# A nanobody against a MoaD/ThiS family protein

A phenylalanine set in a loop, just after a proline, is the landmark of this site on a MoaD/ThiS family protein from Enterobacterales. The site also takes in neighbouring strands, a second loop and the tail, which ends in two glycines.

Target sequence: MIEISLPESLKITSKIKTEAKSINEVLLEIRNIHPEAFKLIAIEKDESCKLKPFITLFINSTMSVDSNPALADGDHLTFEVAISGG

Starting nanobody: EVQLVESGGGVVQPGRSLRLSCAASGFTFSSYVMHWVRQAPGKGLEWIGNIFPDGTTYYNPSLKSLVTISRDDSTNTLYLQMNSLRAEDTAIYYCARDESGEGWPFTEDFSWGKGTLVTVSS

A model of the two together, with the target as the first chain:
Amino acid sequence: MIEISLPESLKITSKIKTEAKSINEVLLEIRNIHPEAFKLIAIEKDESCKLKPFITLFINSTMSVDSNPALADGDHLTFEVAISGG
Amino acid sequence: EVQLVESGGGVVQPGRSLRLSCAASGFTFSSYVMHWVRQAPGKGLEWIGNIFPDGTTYYNPSLKSLVTISRDDSTNTLYLQMNSLRAEDTAIYYCARDESGEGWPFTEDFSWGKGTLVTVSS
Repeated sequence: MIEISLPESLKITSKIKTEAKSINEVLLEIRNIHPEAFKLIAIEKDESCKLKPFITLFINSTMSVDSNPALADGDHLTFEVAISGG
Repeated sequence: EVQLVESGGGVVQPGRSLRLSCAASGFTFSSYVMHWVRQAPGKGLEWIGNIFPDGTTYYNPSLKSLVTISRDDSTNTLYLQMNSLRAEDTAIYYCARDESGEGWPFTEDFSWGKGTLVTVSS
């Protein structure tokens, strides 16, 4: 079971728990549970889901530089929006 | 042909600031999104942020207040300013050219520099 946290700007405090095994399956589950969150972080393309640009992914508080990392039971995924600088 | 050479690394005390440079050659620097990435000893890669041709920047949410990325297209140079350095900022710092044109924080579409070591140590 994997736990998912959505971007803080959405102010969704409940955690999503899933048996998903891939980022695509995670995104599909987010689309079903929180379609407005899905619109912020992802797009549908060719029967699959892809993260939008500037969405950062953390696994157990460590940033992933792989857009499709391996997922393990007990992992905590966090999606966050990259911060615009000035 | 394409070359990215980082410099400015070294040993620095905690709480101090450091500016890293990345000298670019072999391509039209002003047309590319550029990135900074780091790797601490024994850890995976961590994306720091990027800068677009128009000067727009985006940062890793966990590093935002600590770093600033800038570019000087007249000298083909990318910069990373780091402030209030901590021991956990010890890492090899890499600049990279974005091959995708999209600015994704994922490294599969990067062309990498040589890296420069920063050691934060008292």

All structures here, and all verdicts on whether a mutation helps, harms or spares binding, come from computation rather than experiment.

At the start, the binder's CDR2 rests on that landmark, target Phe54, and pairs its backbone with the tail at Ile83 and Gly85. CDR3 covers target residues in the stretches from Lys50 to Leu57 and Val65 to Ser67, while the framework adds packing around target Thr56, Met63 and Ala82. Every mutation is in the binder, and each mutant is compared with the reference, the best design up to that point.

## CDR2 and CDR3 side by side

The first mutant combines p.Asn50Val in CDR2 with p.Phe106Tyr and p.Thr107Leu in CDR3, and it ranks lower. In the reference, binder Asn50 has no steady contact, Phe106 lies among target Leu51, Leu57, Val65, Asp66 and Ser67, and binder Thr107 pairs its backbone with target Val65. A new hydroxyl near the leucines or extra bulk beside the valine could be costly, but the mutant cannot be placed reliably and no single mutation can be blamed.

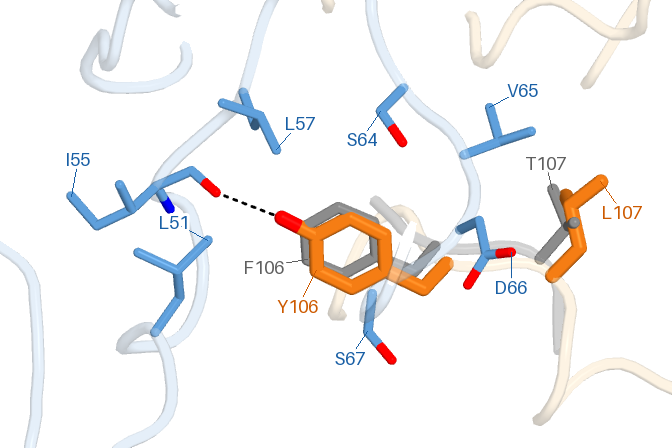
Mutations p.Phe106Tyr and p.Thr107Leu near target Leu51, Leu57 and Val65, with old side chains gray, new ones orange and target residues blue. These views use one predicted model apiece and draw its polar contacts as dashes; a bond that most other predictions lack is treated as absent in the text.

With p.Tyr58Arg in CDR2 plus p.Glu102Asp and p.Thr107Phe in CDR3, predicted affinity is far lower. Binder Tyr58 originally lies against target Phe54 and Ser84, whereas binder Glu102 only grazes target Pro53 and Phe54. The model settles on no trustworthy arrangement, so the three effects cannot be separated here.

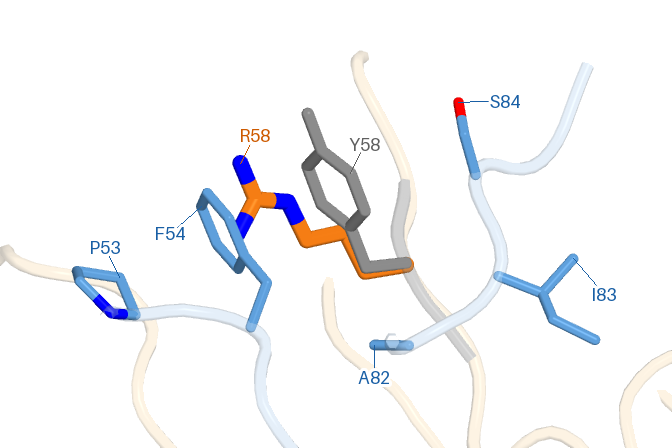
Mutation p.Tyr58Arg, overlaid on the reference pose, near target Phe54, Ala82 and Ser84.

The CDR2 mutation p.Phe52Leu leaves computed binding about level. Leucine touches target Phe54 as phenylalanine did, and binder Pro105 picks up target Met63. An aromatic ring seems unnecessary at binder position 52. The starting design remains the reference.

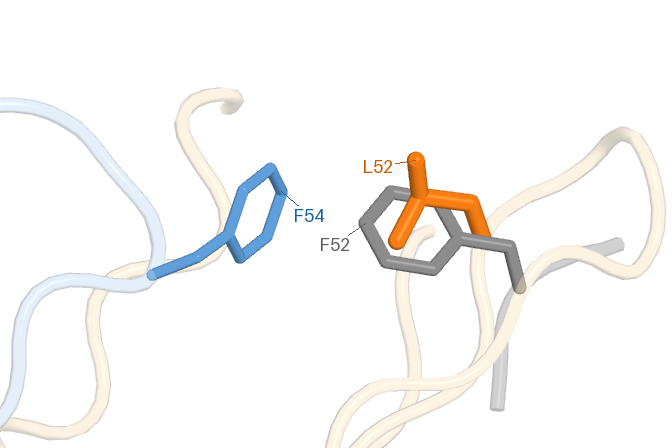
Mutation p.Phe52Leu beside target Phe54.

A mutant carrying p.Tyr59Leu in CDR2 with p.Glu102Arg and p.Glu108Asp in CDR3 is less likely to bind, by the model. Beforehand, binder Tyr59 makes a backbone hydrogen bond to target Ile83 and leans on Gly85, while binder Glu108 hydrogen-bonds to target Ser67. A shorter aspartate might miss that serine, but with three mutations and no dependable structure this is conjecture.

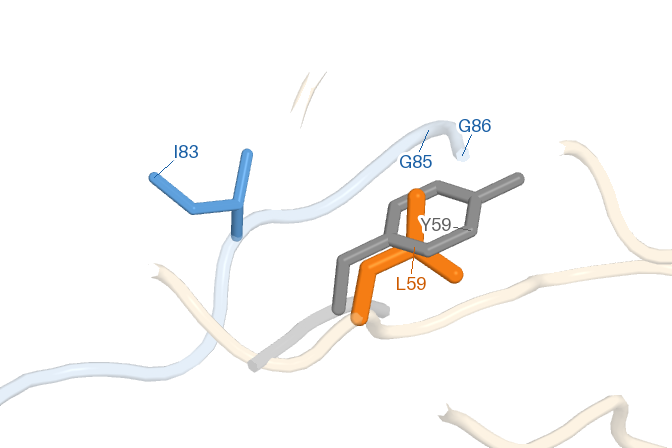
Mutation p.Tyr59Leu with target Ile83, Gly85 and Gly86.

## Around target Pro53 and Phe54

With p.Pro105Thr in CDR3, the modelled interface improves. Proline rests only on target Thr56; threonine keeps that contact, reaches target Phe54 and hydrogen-bonds to the backbone of Ile55. Proline cannot donate a hydrogen bond, so the gain plausibly comes from giving the target backbone a polar partner that fits. This mutant becomes the reference.

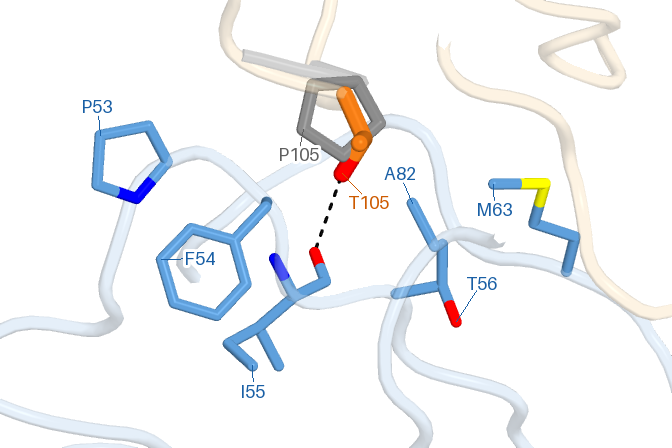
Mutation p.Pro105Thr among target Phe54, Ile55 and Thr56.

Tried alone, p.Glu102Asp sends computed binding sharply down. The glutamate merely brushes target Pro53, and the mutant has no reliable placement. The contacts do not explain why shortening this side chain by one methylene costs so much.

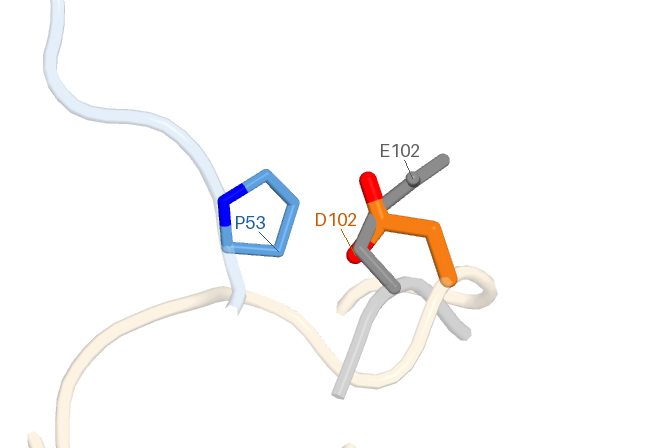
Mutation p.Glu102Asp, overlaid on the reference pose, near target Pro53.

The combination of p.Phe52Leu, p.Tyr58Phe and p.Trp104Tyr ranks higher. Binder position 52 has no steady contact before or after. Binder Phe58 keeps the tyrosine's contact with target Ser84 and adds Phe54 and Ala82, nonpolar neighbours that may suit a ring without a hydroxyl. In CDR3, the smaller Tyr104 stays on target Lys52 and Pro53 but gives up Leu51. The credit cannot be divided, and all three mutations pass into the reference.

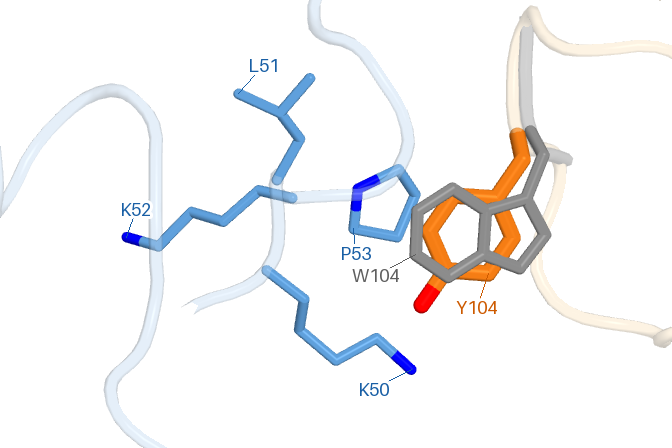
Mutation p.Trp104Tyr beside target Lys50, Leu51, Lys52 and Pro53.

## Polar and charged positions in the loops

After p.Glu108Tyr in CDR3, the modelled interface deteriorates severely. The glutamate sits near the like charge of target Asp66, yet it hydrogen-bonds to both the side chain and the backbone of target Ser67. Those bonds may outweigh the repulsion, although the tyrosine mutant gives no credible pose to confirm it.

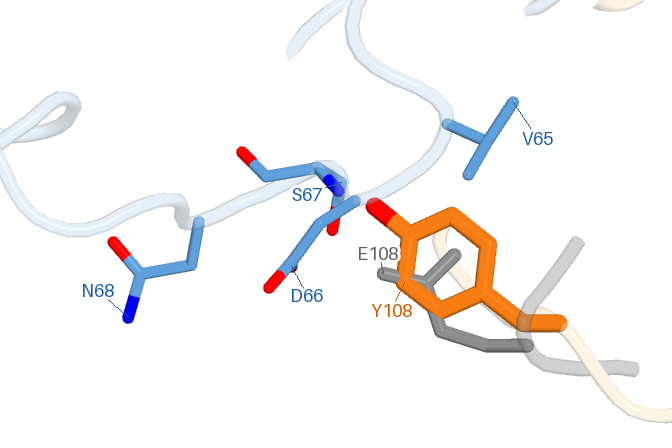
Mutation p.Glu108Tyr, overlaid on the reference pose, near target Asp66 and Ser67.

The CDR2 mutant p.Asn50Asp ranks far lower. The asparagine makes only glancing contact with target Phe54, and the mutant complex is too uncertain to read. A charge in a sheltered spot might be the problem, but the contacts offer no answer.

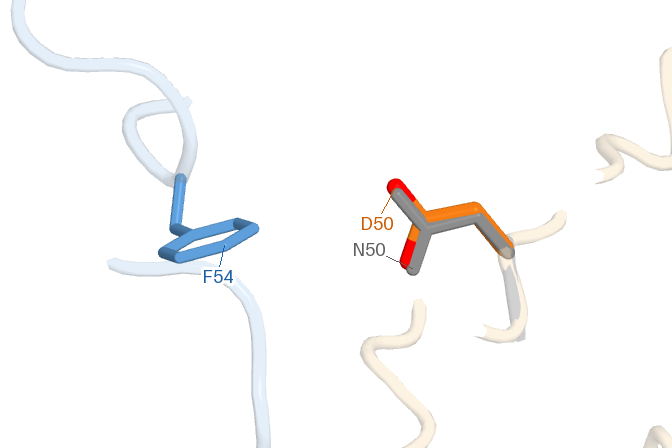
Mutation p.Asn50Asp, overlaid on the reference pose, near target Phe54.

For p.Tyr104Arg, predicted affinity is lower. Arginine keeps target Pro53 and trades Lys52 for Lys50, while binder Glu102 gains a salt bridge to target Lys50. That bridge is evidently not enough. A ring probably suits this proline and its nearby lysines better than another positive charge does.

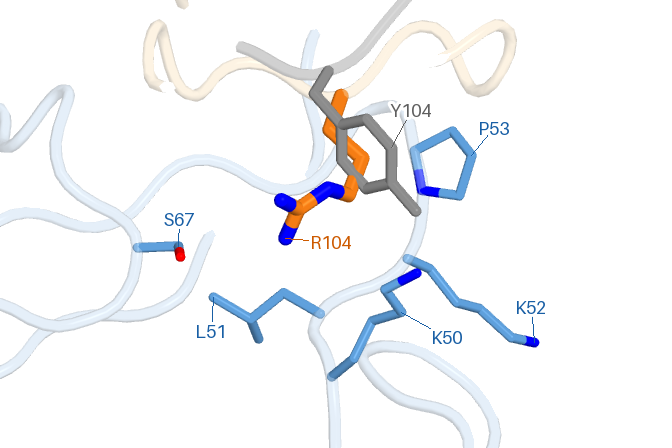
Mutation p.Tyr104Arg with target Lys50, Lys52 and Pro53.

## Along the target's tail

Predicted affinity holds roughly steady with p.Tyr59Met. The backbone hydrogen bond to target Ile83 survives while packing against Gly85 disappears, which suggests that the backbone matters more here than the ring. The reference keeps its tyrosine.

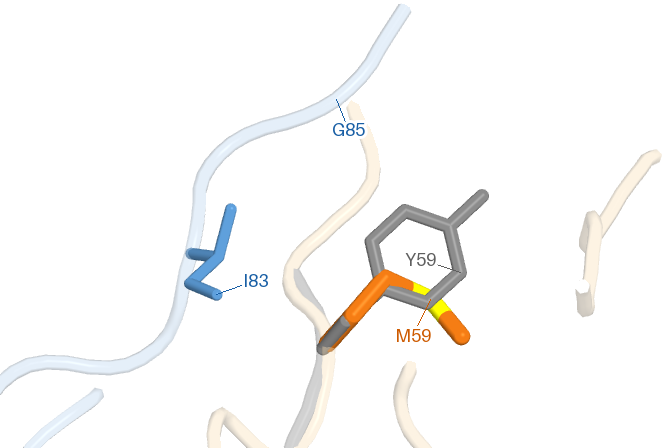
Mutation p.Tyr59Met beside target Ile83 and Gly85.

Together, p.Thr57Arg, p.Tyr59Arg and p.Phe106Ala make the design much less likely to bind, by the model. Both CDR2 arginines preserve the backbone bonds, to target Gly85 and Ile83, and they lie against Gly86 and Ile83 respectively. Binder Ala106 still touches target Asp66 and Ser67 but no longer reaches Leu51, Leu57 or Val65.

Elsewhere, binder Pro61 loses target Ala82, while binder Ser62, Gly103 and Thr105 gain contacts with target Phe58, Phe54 and Met63 respectively. The vacated hydrophobic patch is the likeliest cause of the drop, though p.Phe106Ala is not tested alone.

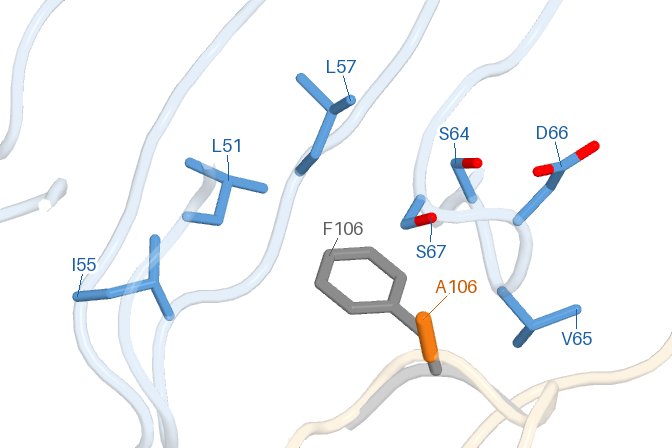
Mutation p.Phe106Ala among target Leu51, Leu57, Val65, Asp66 and Ser67.

With p.Phe58Arg, computed binding goes up. Arginine retains target Phe54 and Ala82 and lets go of Ser84, and binder Tyr104 gains a hydrogen bond to target Lys50. Arginine's flat, charged head can interact favorably with an aromatic ring, which may contribute at target Phe54. The earlier triple mutant containing this arginine therefore probably suffered from its other mutations, though its background differed too. Binder Arg58 joins the reference.

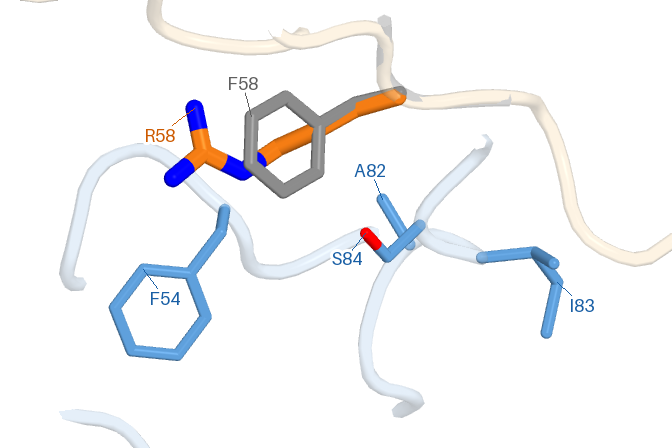
Mutation p.Phe58Arg with target Phe54, Ala82 and Ser84.

## CDR3 at target Val65 and Thr56

The mutant p.Thr107Pro has far lower predicted affinity. Threonine sits against target Val65 and shares a backbone hydrogen bond with it. No convincing complex emerges for proline, which lacks an amide hydrogen and restricts the backbone, and so may disrupt that pairing.

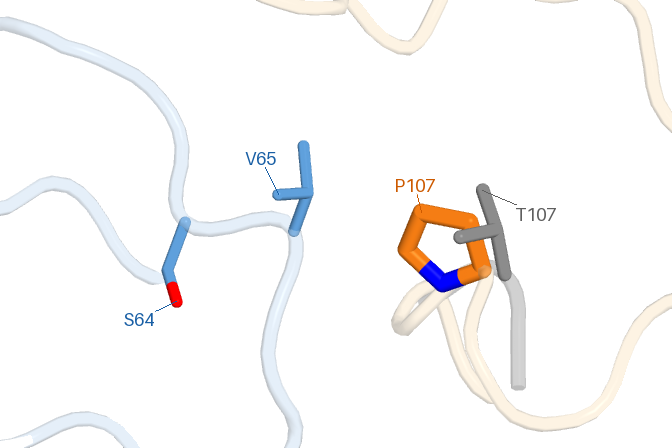
Mutation p.Thr107Pro beside target Ser64 and Val65.

At the same position, p.Thr107Ile ranks far lower as well. Both the backbone bond and the packing with target Val65 persist, and binder Leu52 gains target Phe54, so the contacts do not account for the loss. Leucine, phenylalanine, proline and isoleucine all appear here in lower-ranked mutants, hinting that threonine's compact, hydroxyl-bearing side chain matters in itself.

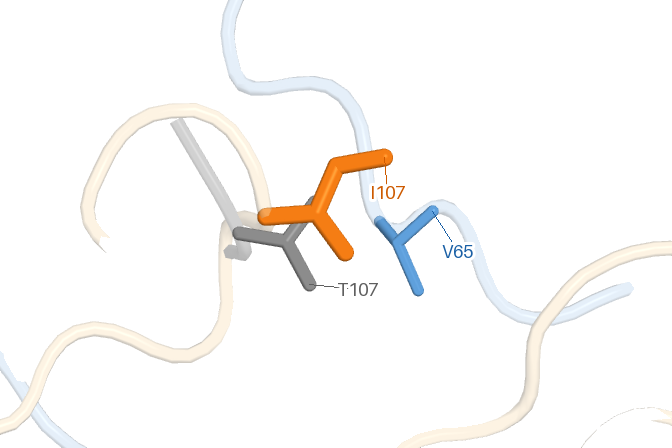
Mutation p.Thr107Ile beside target Val65.

With p.Thr105Asn, the modelled interface deteriorates greatly. In the current reference, binder Thr105 pairs its backbone with target Pro53, hydrogen-bonds to the Ile55 backbone and rests on Thr56. Asparagine only skims these residues, and binder Leu45, Trp47 and Arg58 lose target Val65, Thr56 and Ala82 respectively. Polarity alone seems insufficient without threonine's shape and reach.

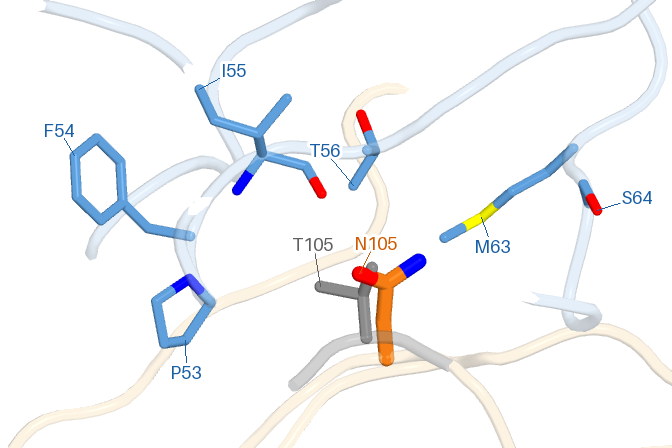
Mutation p.Thr105Asn among target Pro53, Ile55 and Thr56.

## The whole interface

The best design carries p.Phe52Leu, p.Tyr58Arg, p.Trp104Tyr and p.Pro105Thr relative to the start. It ranks far higher than the starting nanobody, and its interface is predicted with confidence.

Final sequence: EVQLVESGGGVVQPGRSLRLSCAASGFTFSSYVMHWVRQAPGKGLEWIGNILPDGTTRYNPSLKSLVTISRDDSTNTLYLQMNSLRAEDTAIYYCARDESGEGYTFTEDFSWGKGTLVTVSS

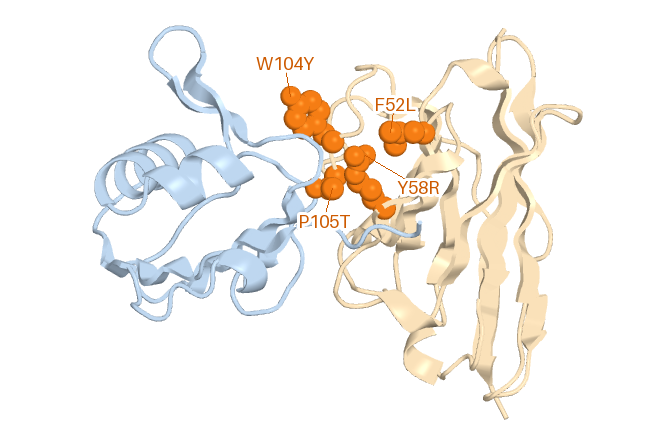
The whole final complex, with the target pale blue, the binder pale orange and side chains that differ from the start as orange spheres.

The predictions favor a binder that grips the target's backbone. Binder positions 57 and 59 pair with the tail at Gly85 and Ile83, binder Thr105 with target Pro53 and Ile55, and binder Thr107 with target Val65. Threonine is the preferred side chain among those tried at 105 and 107, whereas 59 tolerates methionine and 52 tolerates leucine. Framework Leu45, Trp47, Asn60, Pro61 and Lys64 supply further packing, but their alternatives are untested.

Around these anchors, the model prefers arginine at binder position 58 against target Phe54, an aromatic ring at 104 against target Pro53, and glutamate at 108 reaching target Ser67. Phenylalanine at 106 appears to suit target Leu51, Leu57 and Val65, although that evidence comes only from combined mutations. In the binder, the predictions argue against aspartate at 50 or 102, arginine at 104, asparagine at 105, proline or larger hydrophobic residues at 107, and tyrosine at 108. Positions 50 and 102 also show that a residue with almost no target contact can still weigh heavily on predicted binding.